The starting design is an antibody Fv aimed at a NEAT domain of iron-regulated surface determinant protein H from Staphylococcus aureus. All structures and binding effects here come from computer prediction, with nothing measured.

Target sequence: TADNWRPIDFQMKNDKGERQFYHYASTVEPATVIFTKTGPIIELGLKTASTWKKFEVYEGDKKLPVELVSYDSDKDYAYIRFPVSNGTREVKIVSSIEYGENIHEDYDYTLMVFAQPITNNPDDYVD

Starting design: VH: EVQLVESGGGLVQPGGSLRLSCAASGFDIGLYNMNWVRQAPGKGLEWVSWISGIDGSAYYADSVKGRFTISRDNAKNSLSLQMNSLRDEDTAVYYCARMPIFWVLDSDDVWGQGTTVTVSS VL: DIQMTQSPSSVSASVGDRVTITCRASQGIHRFLAWYQQKPGKAPKFLIYAADYLASGVPSRFSGSGSGTDFTLTISSLQPEDFATYYCLQALSSPWTFGGGTKVEIK

Predicted structure:
Amino acid sequence: TADNWRPIDFQMKNDKGERQFYHYASTVEPATVIFTKTGPIIELGLKTASTWKKFEVYEGDKKLPVELVSYDSDKDYAYIRFPVSNGTREVKIVSSIEYGENIHEDYDYTLMVFAQPITNNPDDYVD
Amino acid sequence: EVQLVESGGGLVQPGGSLRLSCAASGFDIGLYNMNWVRQAPGKGLEWVSWISGIDGSAYYADSVKGRFTISRDNAKNSLSLQMNSLRDEDTAVYYCARMPIFWVLDSDDVWGQGTTVTVSS
Amino acid sequence: DIQMTQSPSSVSASVGDRVTITCRASQGIHRFLAWYQQKPGKAPKFLIYAADYLASGVPSRFSGSGSGTDFTLTISSLQPEDFATYYCLQALSSPWTFGGGTKVEIK
């Protein structure tokens, strides 16, 4: 068991509460919560990374910083991080993809709903 | 209006120190990775350093590692570059910049006007 | 470190000409390549990201292509305002590295 991180399951839902469907790109499951002195940080993998044009994360109305931390070139996965508040159950995603010259999809509202409230204590998570 | 303004450039002797500042307005510096990029007279662009918007982790070009320190003050909405042990080859115009690192998300790049550092004996 | 080799170092061209600039990465960078334009005495300006997507407000005469190690910036019909120096930038891994630049000059 890692001392400073845990896996975290999640579901992506649209503005109607339905599972969000991505035609050309999706996310790696599970995500990772990282425990730091400044609070919990979520690390998320984006599949087919070259197709993503936008990936913004909000906690309520507050836009969160997003950072690219690594890229797996064999799989075309980009791993990003964003901080969340202690106790957060969900964040809002605003994203878009573009594939080739003619495919453009906007996802103006998606909820990333965590399987449990996010805390900064590894003991709150089941291994 | 989104704006970055550098200051603190000047003439310094080799081995000396200088601190550059960058004041941001129109956006929250803490939401973005921030960069320093330099350009020596008549030469191309060289990335110098960036600082993470998430946790303040800092990254440096090999040519400045160990000598330069990037930092930010979110309360003042400002970015700094402390330059120590300066060398002739550090002579350049220094830009602070908000640069997309992977894709154009929701913003254009933002650059300051640059501040000139001259290292000369 | 990933080195970016940019060619040519300069191009002399007339208004209306097609101009092609290339960058080669020393190792694969997939699509983590940007193009910047810089006019004398000014800060650089972002033109193209992810190898071939135009930044907001960039005229359609600019285009990018490539993936992996070989990348191209094309200006389909050169205009007076396009005389500038162009740089590629790899943004896959730190340290980020610029190409040496290509100066596009009026013939």
């Amino acid at each position: 068991t890692a001392d400073n991180w845990r896996p975290i399951d999640f579901q992506m839902k649209n503005d109607k509460g339905e599972r969000q469907f991505y035609h050309y790109a999706s996310t790696v499951e599970p995500a990772t919560v990282i425990f730091t002195k400044t609070g919990p940080i979520i690390e998320l993998g984006l599949k087919t990374a070259s197709t993503w044009k936008k990936f913004e994360v909000y906690e309520g109305d507050k836009k969160l910083p997003v950072e690219l931390v690594s890229y797996d070139s064999d799989k075309d996965y980009a791993y990003i991080r964003f901080p969340v508040s202690n106790g957060t159950r969900e964040v809002k995603i605003v994203s878009s993809i573009e594939y080739g010259e003619n495919i453009h999809e906007d996802y103006d509202y998606t909820l990333m709903v965590f399987a449990q409230p996010i805390t900064n204590n590894p003991d709150d998570y089941v291994d | 209006e989104v704006q970055l303004v550098e200051s603190g450039g000047g003439l310094v002797q080799p081995g000396g120190s200088l601190r550059l500042s960058c004041a941001a307005s129109g956006f929250d510096i803490g939401l973005y990775n921030m960069n320093w990029v330099r350009q020596a007279p008549g030469k191309g662009l060289e990335w110098v350093s960036w600082i993470s918007g998430i946790d303040g982790s800092a990254y440096y070009a090999d040519s400045v590692k160990g000598r330069f320190t990037i930092s930010r003050d979110n309360a003042k909405n400002s970015l700094s570059l402390q330059m120590n042990s300066l060398r002739d080859e550090d002579t350049a115009v220094y830009y602070c910049a908000r640069m997309p690192i992977f894709w154009v998300l929701d913003s254009d790049d933002v650059w300051g006007q640059g501040t000139t550092v001259t290292v000369s004996s | 470190d990933i080195q970016m080799t940019q060619s040519p170092s300069s191009v002399s061209a007339s208004v209306g000409d097609r101009v092609t600039i290339t960058c080669r990465a020393s190792q694969g960078i997939h699509r983590f390549l940007a193009w910047y334009q810089q006019k004398p005495g000014k800060a650089p300006k972002f033109l193209i990201y992810a190898a071939d997507y135009l930044a907001s407000g960039v005229p359609s005469r600019f285009s990018g292509s490539g993936s992996g190690t070989d990348f191209t910036l094309t200006i389909s019909s050169l205009q007076p305002e396009d005389f500038a120096t162009y740089y590629c930038l790899q943004a896959l891994s730190s340290p980020w590295t610029f190409g040496g630049g290509t100066k596009v000059e009026i013939k």

Residues are numbered sequentially along each chain, not by an antibody scheme. In CDR-H2, heavy I54 rests on target P65, V66, E67, R81 and P83, while heavy S52 hydrogen-bonds to target E67. In CDR-H3, heavy F102 meets target L68, and heavy W103 meets target W52 and K53. Light H30, F32 and L92 gather around target Y71.

## Candidate 1: light 30 and 92

The light chain takes H to W at position 30 in CDR-L1 and L to V at position 92 in CDR-L3. Both original residues touch target Y71, and the histidine hydrogen-bonds to it.

The pair comes out far behind in the prediction, leaving the starting design as the current lead. No reliable pose emerges. Crowding or lost packing around target Y71 is plausible, but neither substitution can be singled out.

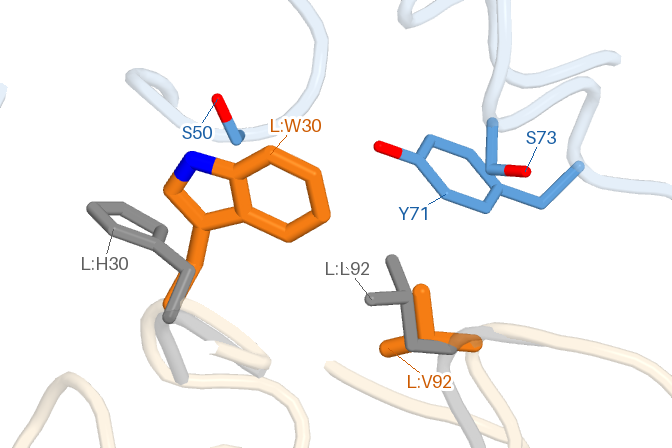
Light H to W at position 30 and L to V at position 92 near target S50, Y71 and S73, with the old binder overlaid on the new pose (old side chains gray, new orange, target blue). In every panel, a dashed line is a polar contact in that particular model; some don't hold up in repeat predictions, and the text doesn't count them.

## Candidate 2: heavy 54

I to V at position 54 removes one carbon from the heavy CDR-H2 residue lying against target P65, V66, E67, R81 and P83.

The calculation strongly favors it, and it becomes the current lead. Valine keeps those neighbors and adds target I41 and F82. Heavy N33 gains a hydrogen bond to target E67 and heavy L105 reaches target V66, while heavy W50 eases off E67. The smaller side chain probably lets the loop settle more closely into this largely hydrophobic patch.

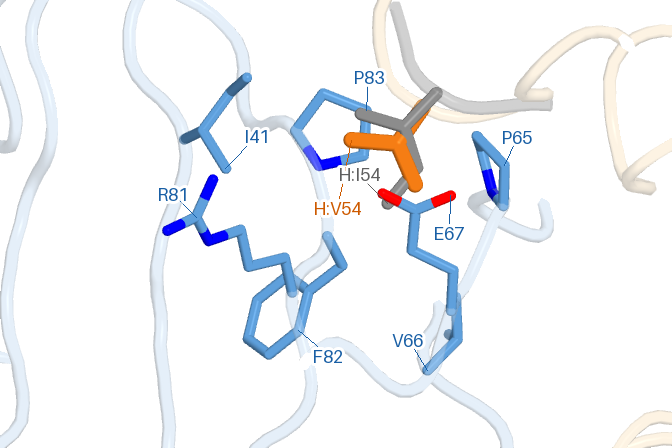
Heavy I to V at position 54 among target I41, P65, V66, E67, R81, F82 and P83.

## Candidate 3: light 30

H to D at position 30 puts an acid in the light chain where histidine now touches target Y71 and S73.

This is predicted to be deleterious and is dropped. Aspartate keeps both contacts and hydrogen-bonds to Y71, so the local picture does not explain the loss. Its charge may be costly to shield from water, or the cost may lie farther away, where heavy N33 loses its bond to target E67 and heavy F102 leaves target L68.

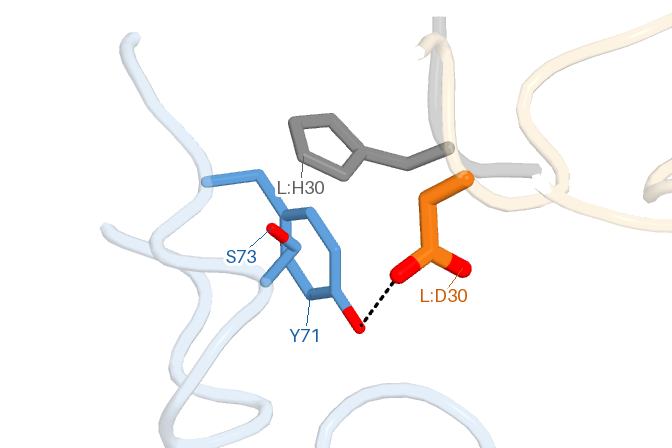
Light H to D at position 30 beside target Y71 and S73.

## Candidate 4: heavy 104 and light 53

Heavy V to I at position 104 in CDR-H3 comes with light Y to K at position 53 in CDR-L2. The valine only grazes target K53 and K54, and the tyrosine just brushes target S50.

The prediction is neutral, so neither is kept. Isoleucine contacts target W52 and forms a backbone-to-backbone hydrogen bond with target F55, while lysine makes a salt bridge to target E98. Losses elsewhere, including the bond from heavy N33 to target E67, may offset these gains.

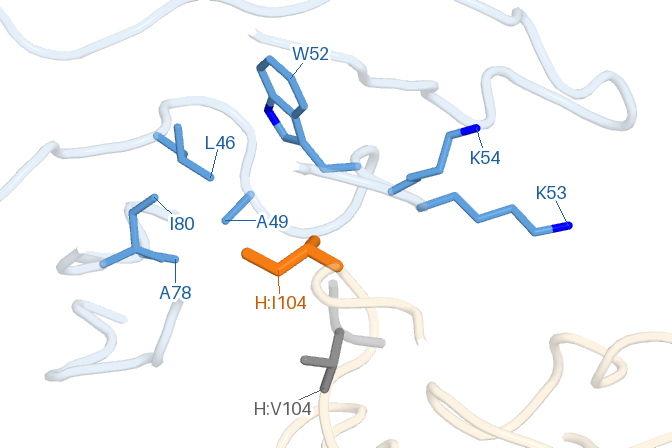
Heavy V to I at position 104 with target residues including W52, K53 and K54.

## Candidate 5: light 32

In light CDR-L1, F to L at position 32 removes a ring that lies against target L68 and Y71.

The candidate comes out level in the prediction, and the current lead stands. Leucine holds only Y71, but heavy I101 picks up target E67 and L68, which may compensate.

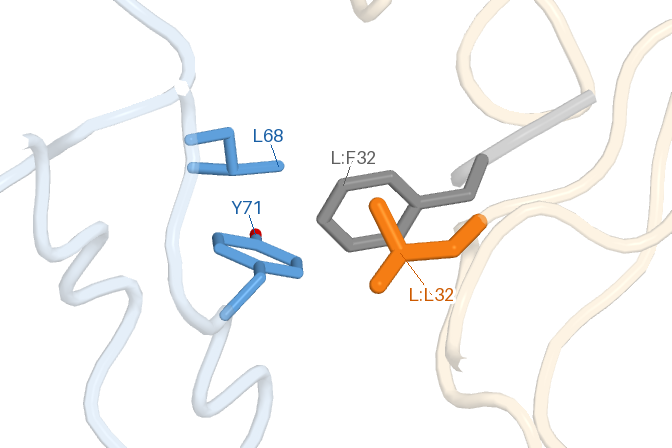
Light F to L at position 32 beside target L68 and Y71.

## Candidate 6: heavy 100

P to K at position 100 replaces a heavy CDR-H3 proline that has no consistent contact with the target.

The substitution is predicted to be beneficial and joins heavy V54 in the current lead. Lysine makes no lasting contact either, but heavy V104 now meets target F55 and heavy W103 leaves target K53. The effect seems indirect: proline restricts the backbone, and replacing it may let the loop sit better.

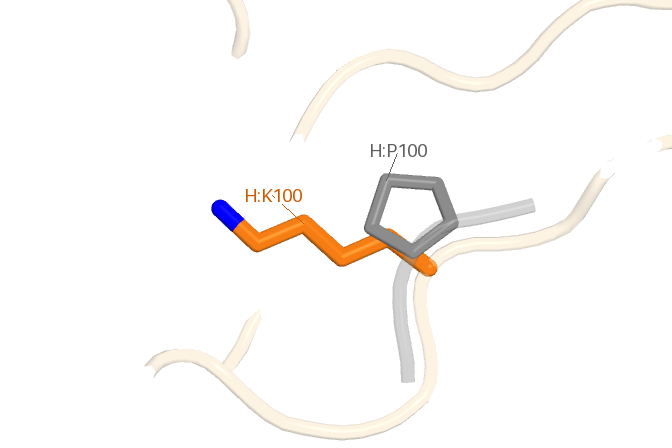
Heavy P to K at position 100, with no target residue close enough to draw.

## Candidate 7: heavy 104 and light 93

Heavy V to I at position 104 returns, with light S to I at position 93 in CDR-L3. The valine now touches target W52, K54 and F55 and shares a backbone hydrogen bond with F55. The serine has no regular target partner.

The calculation has no real preference, and the pair is set aside. Heavy I104 keeps the valine's interactions and adds target L46, to no evident benefit. Light I93 remains unengaged.

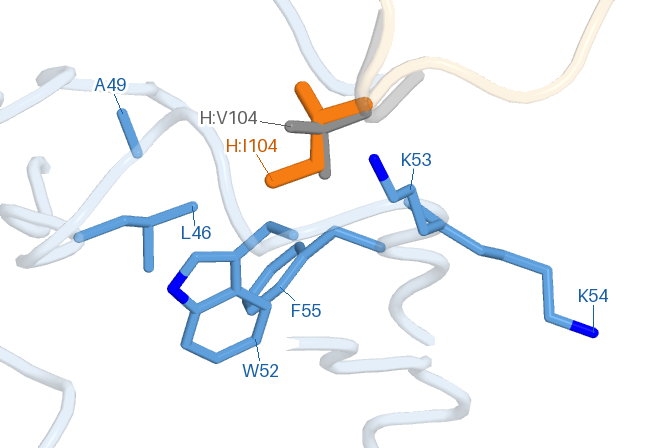
Heavy V to I at position 104 near target L46, W52, K54 and F55.

## Candidate 8: heavy 104 and light 94

Here heavy V to I at position 104 accompanies light S to R at position 94. The valine sits on target W52, K54 and F55, while this CDR-L3 serine lacks a stable contact.

The combination is predicted to be neutral and is not adopted. Isoleucine adds target A49, and arginine finds no steady partner. A new hydrogen bond from light Y53 to target E98 may be balanced by the one lost between heavy N33 and target E67.

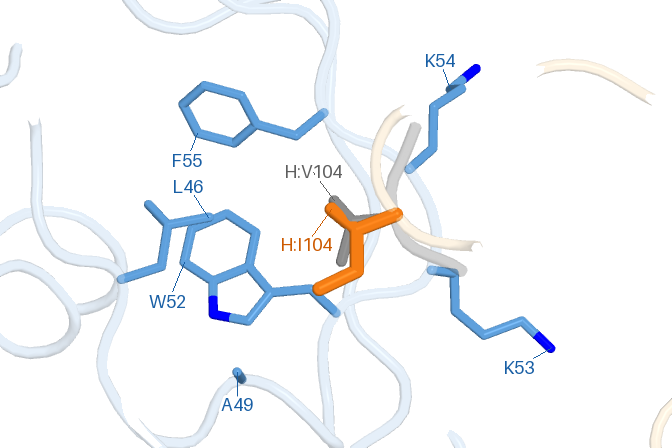
Heavy V to I at position 104 near target A49, W52, K54 and F55.

## Candidate 9: heavy 104 alone

Heavy V to I at position 104 now appears by itself, at the same contact with target W52, K54 and F55.

It comes out neither ahead nor behind in the prediction, so valine stays. Isoleucine preserves the backbone bond and adds target A49, and heavy D55 gains a salt bridge to target R81. The site apparently has room for an extra carbon without rewarding it.

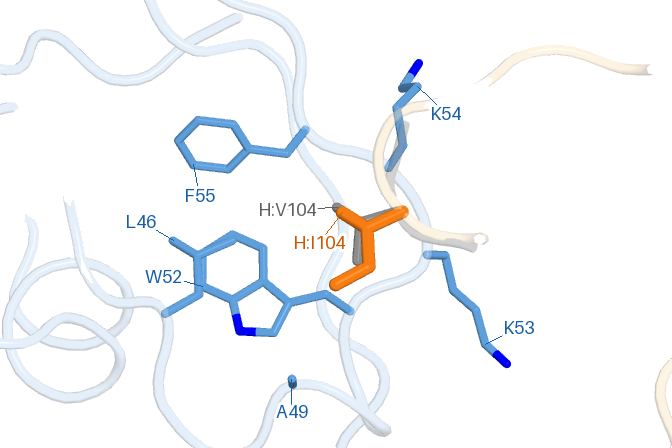
Heavy V to I at position 104 among target L46, A49, W52, K53, K54 and F55.

## Candidate 10: heavy 30

G to S at position 30 adds a small side chain in heavy CDR-H1, where glycine skims target P65.

The predicted effect is neutral, and glycine is retained. Serine makes the same faint contact, as suits a position at the rim. The backbone bond between heavy V104 and target F55 disappears without apparent cost.

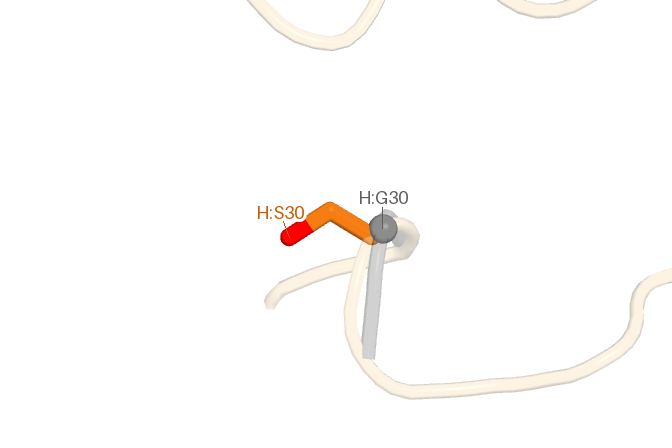
Heavy G to S at position 30, with no target residue near enough to show.

## Candidate 11: light 52

D to S at position 52 removes a charge from light CDR-L2, at a site with no persistent target contact.

The calculation is indifferent, and the current lead is unchanged. Serine does not engage the target either, which probably explains why the swap matters so little.

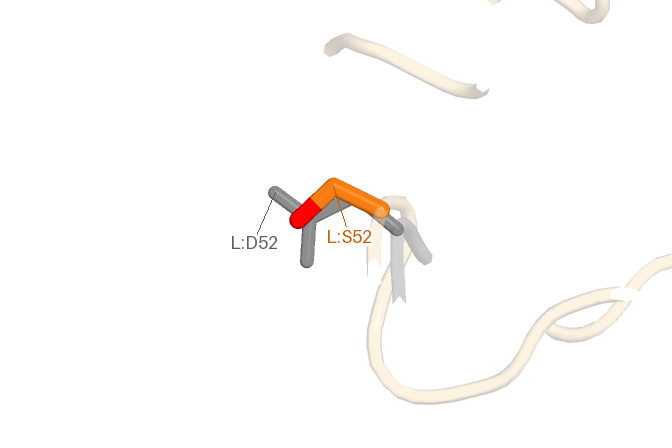
Light D to S at position 52, with no target residue within drawing range.

## Candidate 12: light 30

Light H to I at position 30 replaces a ring that both touches and hydrogen-bonds to target Y71.

The result is a tie in the prediction, and histidine remains. Isoleucine gives up the bond but lies against target Y71 and S73, and heavy W103 also reaches Y71. Packing may be standing in for the polar interaction.

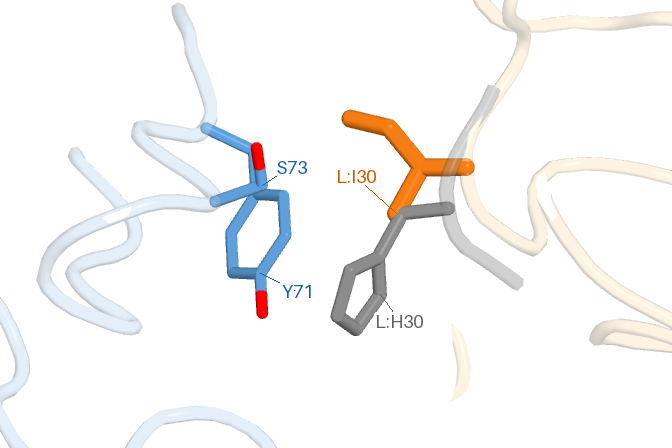
Light H to I at position 30 beside target Y71 and S73.

## Candidate 13: heavy 103 and 104

Heavy CDR-H3 takes W to L at position 103 and V to Y at position 104. The tryptophan touches target S50 and hydrogen-bonds to the backbone of target A49 and W52. The valine contacts target W52, K54 and F55, with a backbone bond to F55.

The pair is disfavored by the calculation and discarded. Leucine moves to target L68, tyrosine lies on target S50, W52 and K53, and those hydrogen bonds vanish. Leucine lacks tryptophan's ring NH donor, and bulky tyrosine may displace the loop; either could be responsible.

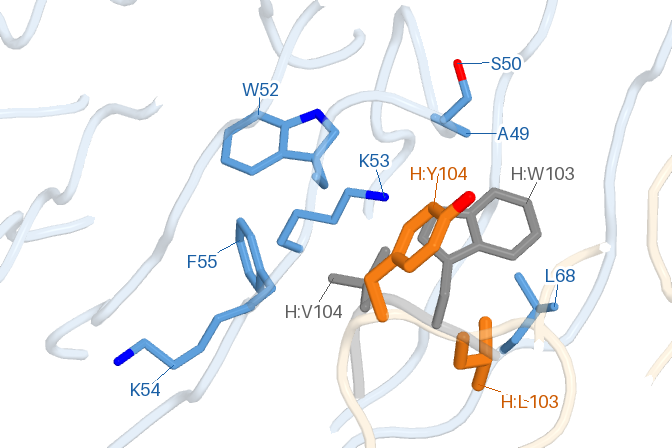
Heavy W to L at position 103 and V to Y at position 104 near target A49, S50, W52, K53, F55 and L68.

## Candidate 14: heavy 54

Heavy V to D at position 54 changes the residue nestled among target I41, P65, V66, E67, F82 and P83.

It is predicted to be strongly deleterious, and valine is kept. With no dependable pose, new contacts cannot be read. A likely cause is burying a negative charge among hydrophobic residues and beside the acidic target E67.

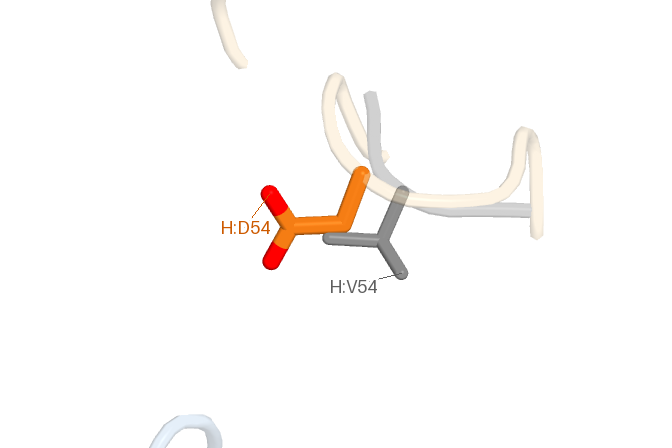
Heavy V to D at position 54, with the old binder overlaid on the new pose and no target residue close enough to draw.

## Candidate 15: heavy 50

W to N at position 50 removes a large heavy CDR-H2 ring that only brushes target E67.

The prediction hardly moves, and the substitution is not carried forward. Asparagine has no consistent target contact. Heavy N33 trades its earlier bond to target E67 for a backbone hydrogen bond, and heavy G53 adds another, suggesting that E67 can be held without the ring.

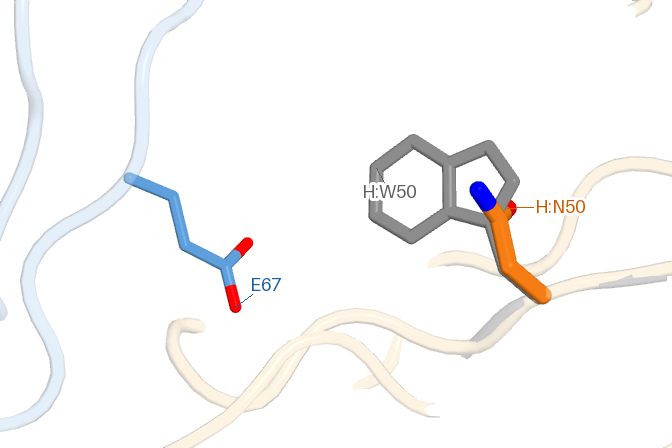
Heavy W to N at position 50 near target E67.

## Candidate 16: heavy 53 and light 30

Heavy G to A at position 53 in CDR-H2 is paired with light H to N at position 30. The glycine scarcely reaches target P65, while the histidine touches and hydrogen-bonds to target Y71.

This candidate comes out ahead in the prediction and becomes the current lead. Alanine rests on P65, asparagine hydrogen-bonds to the backbone of Y71, and heavy W103 gains contact with Y71. The added methyl may fill a small gap, and the amide offers a bond without a charge, but their contributions cannot be separated.

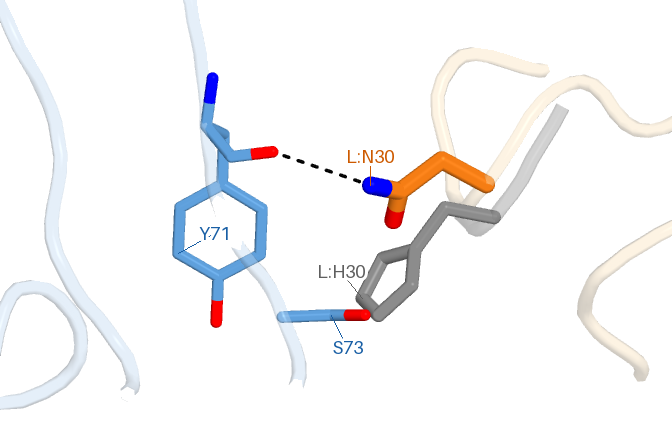
Light H to N at position 30 beside target Y71 and S73, with the old binder overlaid on the new pose.

## What this target wants

Candidate 16 is the best design overall, far ahead of the start in the prediction. It carries heavy A53, V54 and K100, together with light N30.

Final design: VH: EVQLVESGGGLVQPGGSLRLSCAASGFDIGLYNMNWVRQAPGKGLEWVSWISAVDGSAYYADSVKGRFTISRDNAKNSLSLQMNSLRDEDTAVYYCARMKIFWVLDSDDVWGQGTTVTVSS VL: DIQMTQSPSSVSASVGDRVTITCRASQGINRFLAWYQQKPGKAPKFLIYAADYLASGVPSRFSGSGSGTDFTLTISSLQPEDFATYYCLQALSSPWTFGGGTKVEIK

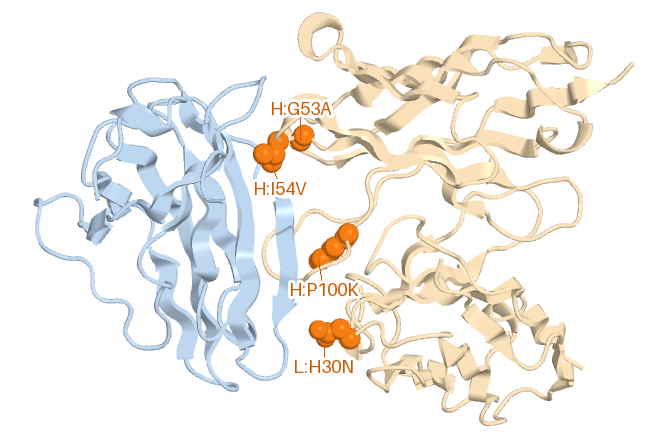
The whole final complex, with the target pale blue, the binder pale orange and side chains that differ from the start as orange spheres.

The predictions most clearly favor a compact hydrophobic residue at heavy 54, facing the patch around target I41, P65, F82 and P83. Valine does much better there than isoleucine or aspartate. Beside it, small heavy A53 covers target P65, and polar heavy N33 and S52 hydrogen-bond to target E67.

In CDR-H3, the favored design puts hydrophobic heavy F102 and L105 around target L68 and bonds heavy W103 to the backbone of target A49. Heavy 104 accepts valine or isoleucine against target W52. At heavy 100, lysine is favored over proline, probably through loop shape.

At target Y71, light 32 can be phenylalanine or leucine. Light 30 accepts histidine or isoleucine, and asparagine is favored when paired with heavy A53.

The predictions argue against aspartate at heavy 54 or light 30, against light W30 with V92, and against heavy L103 with Y104. Extra contacts alone are a poor guide, since several candidates add them with no predicted gain in binding.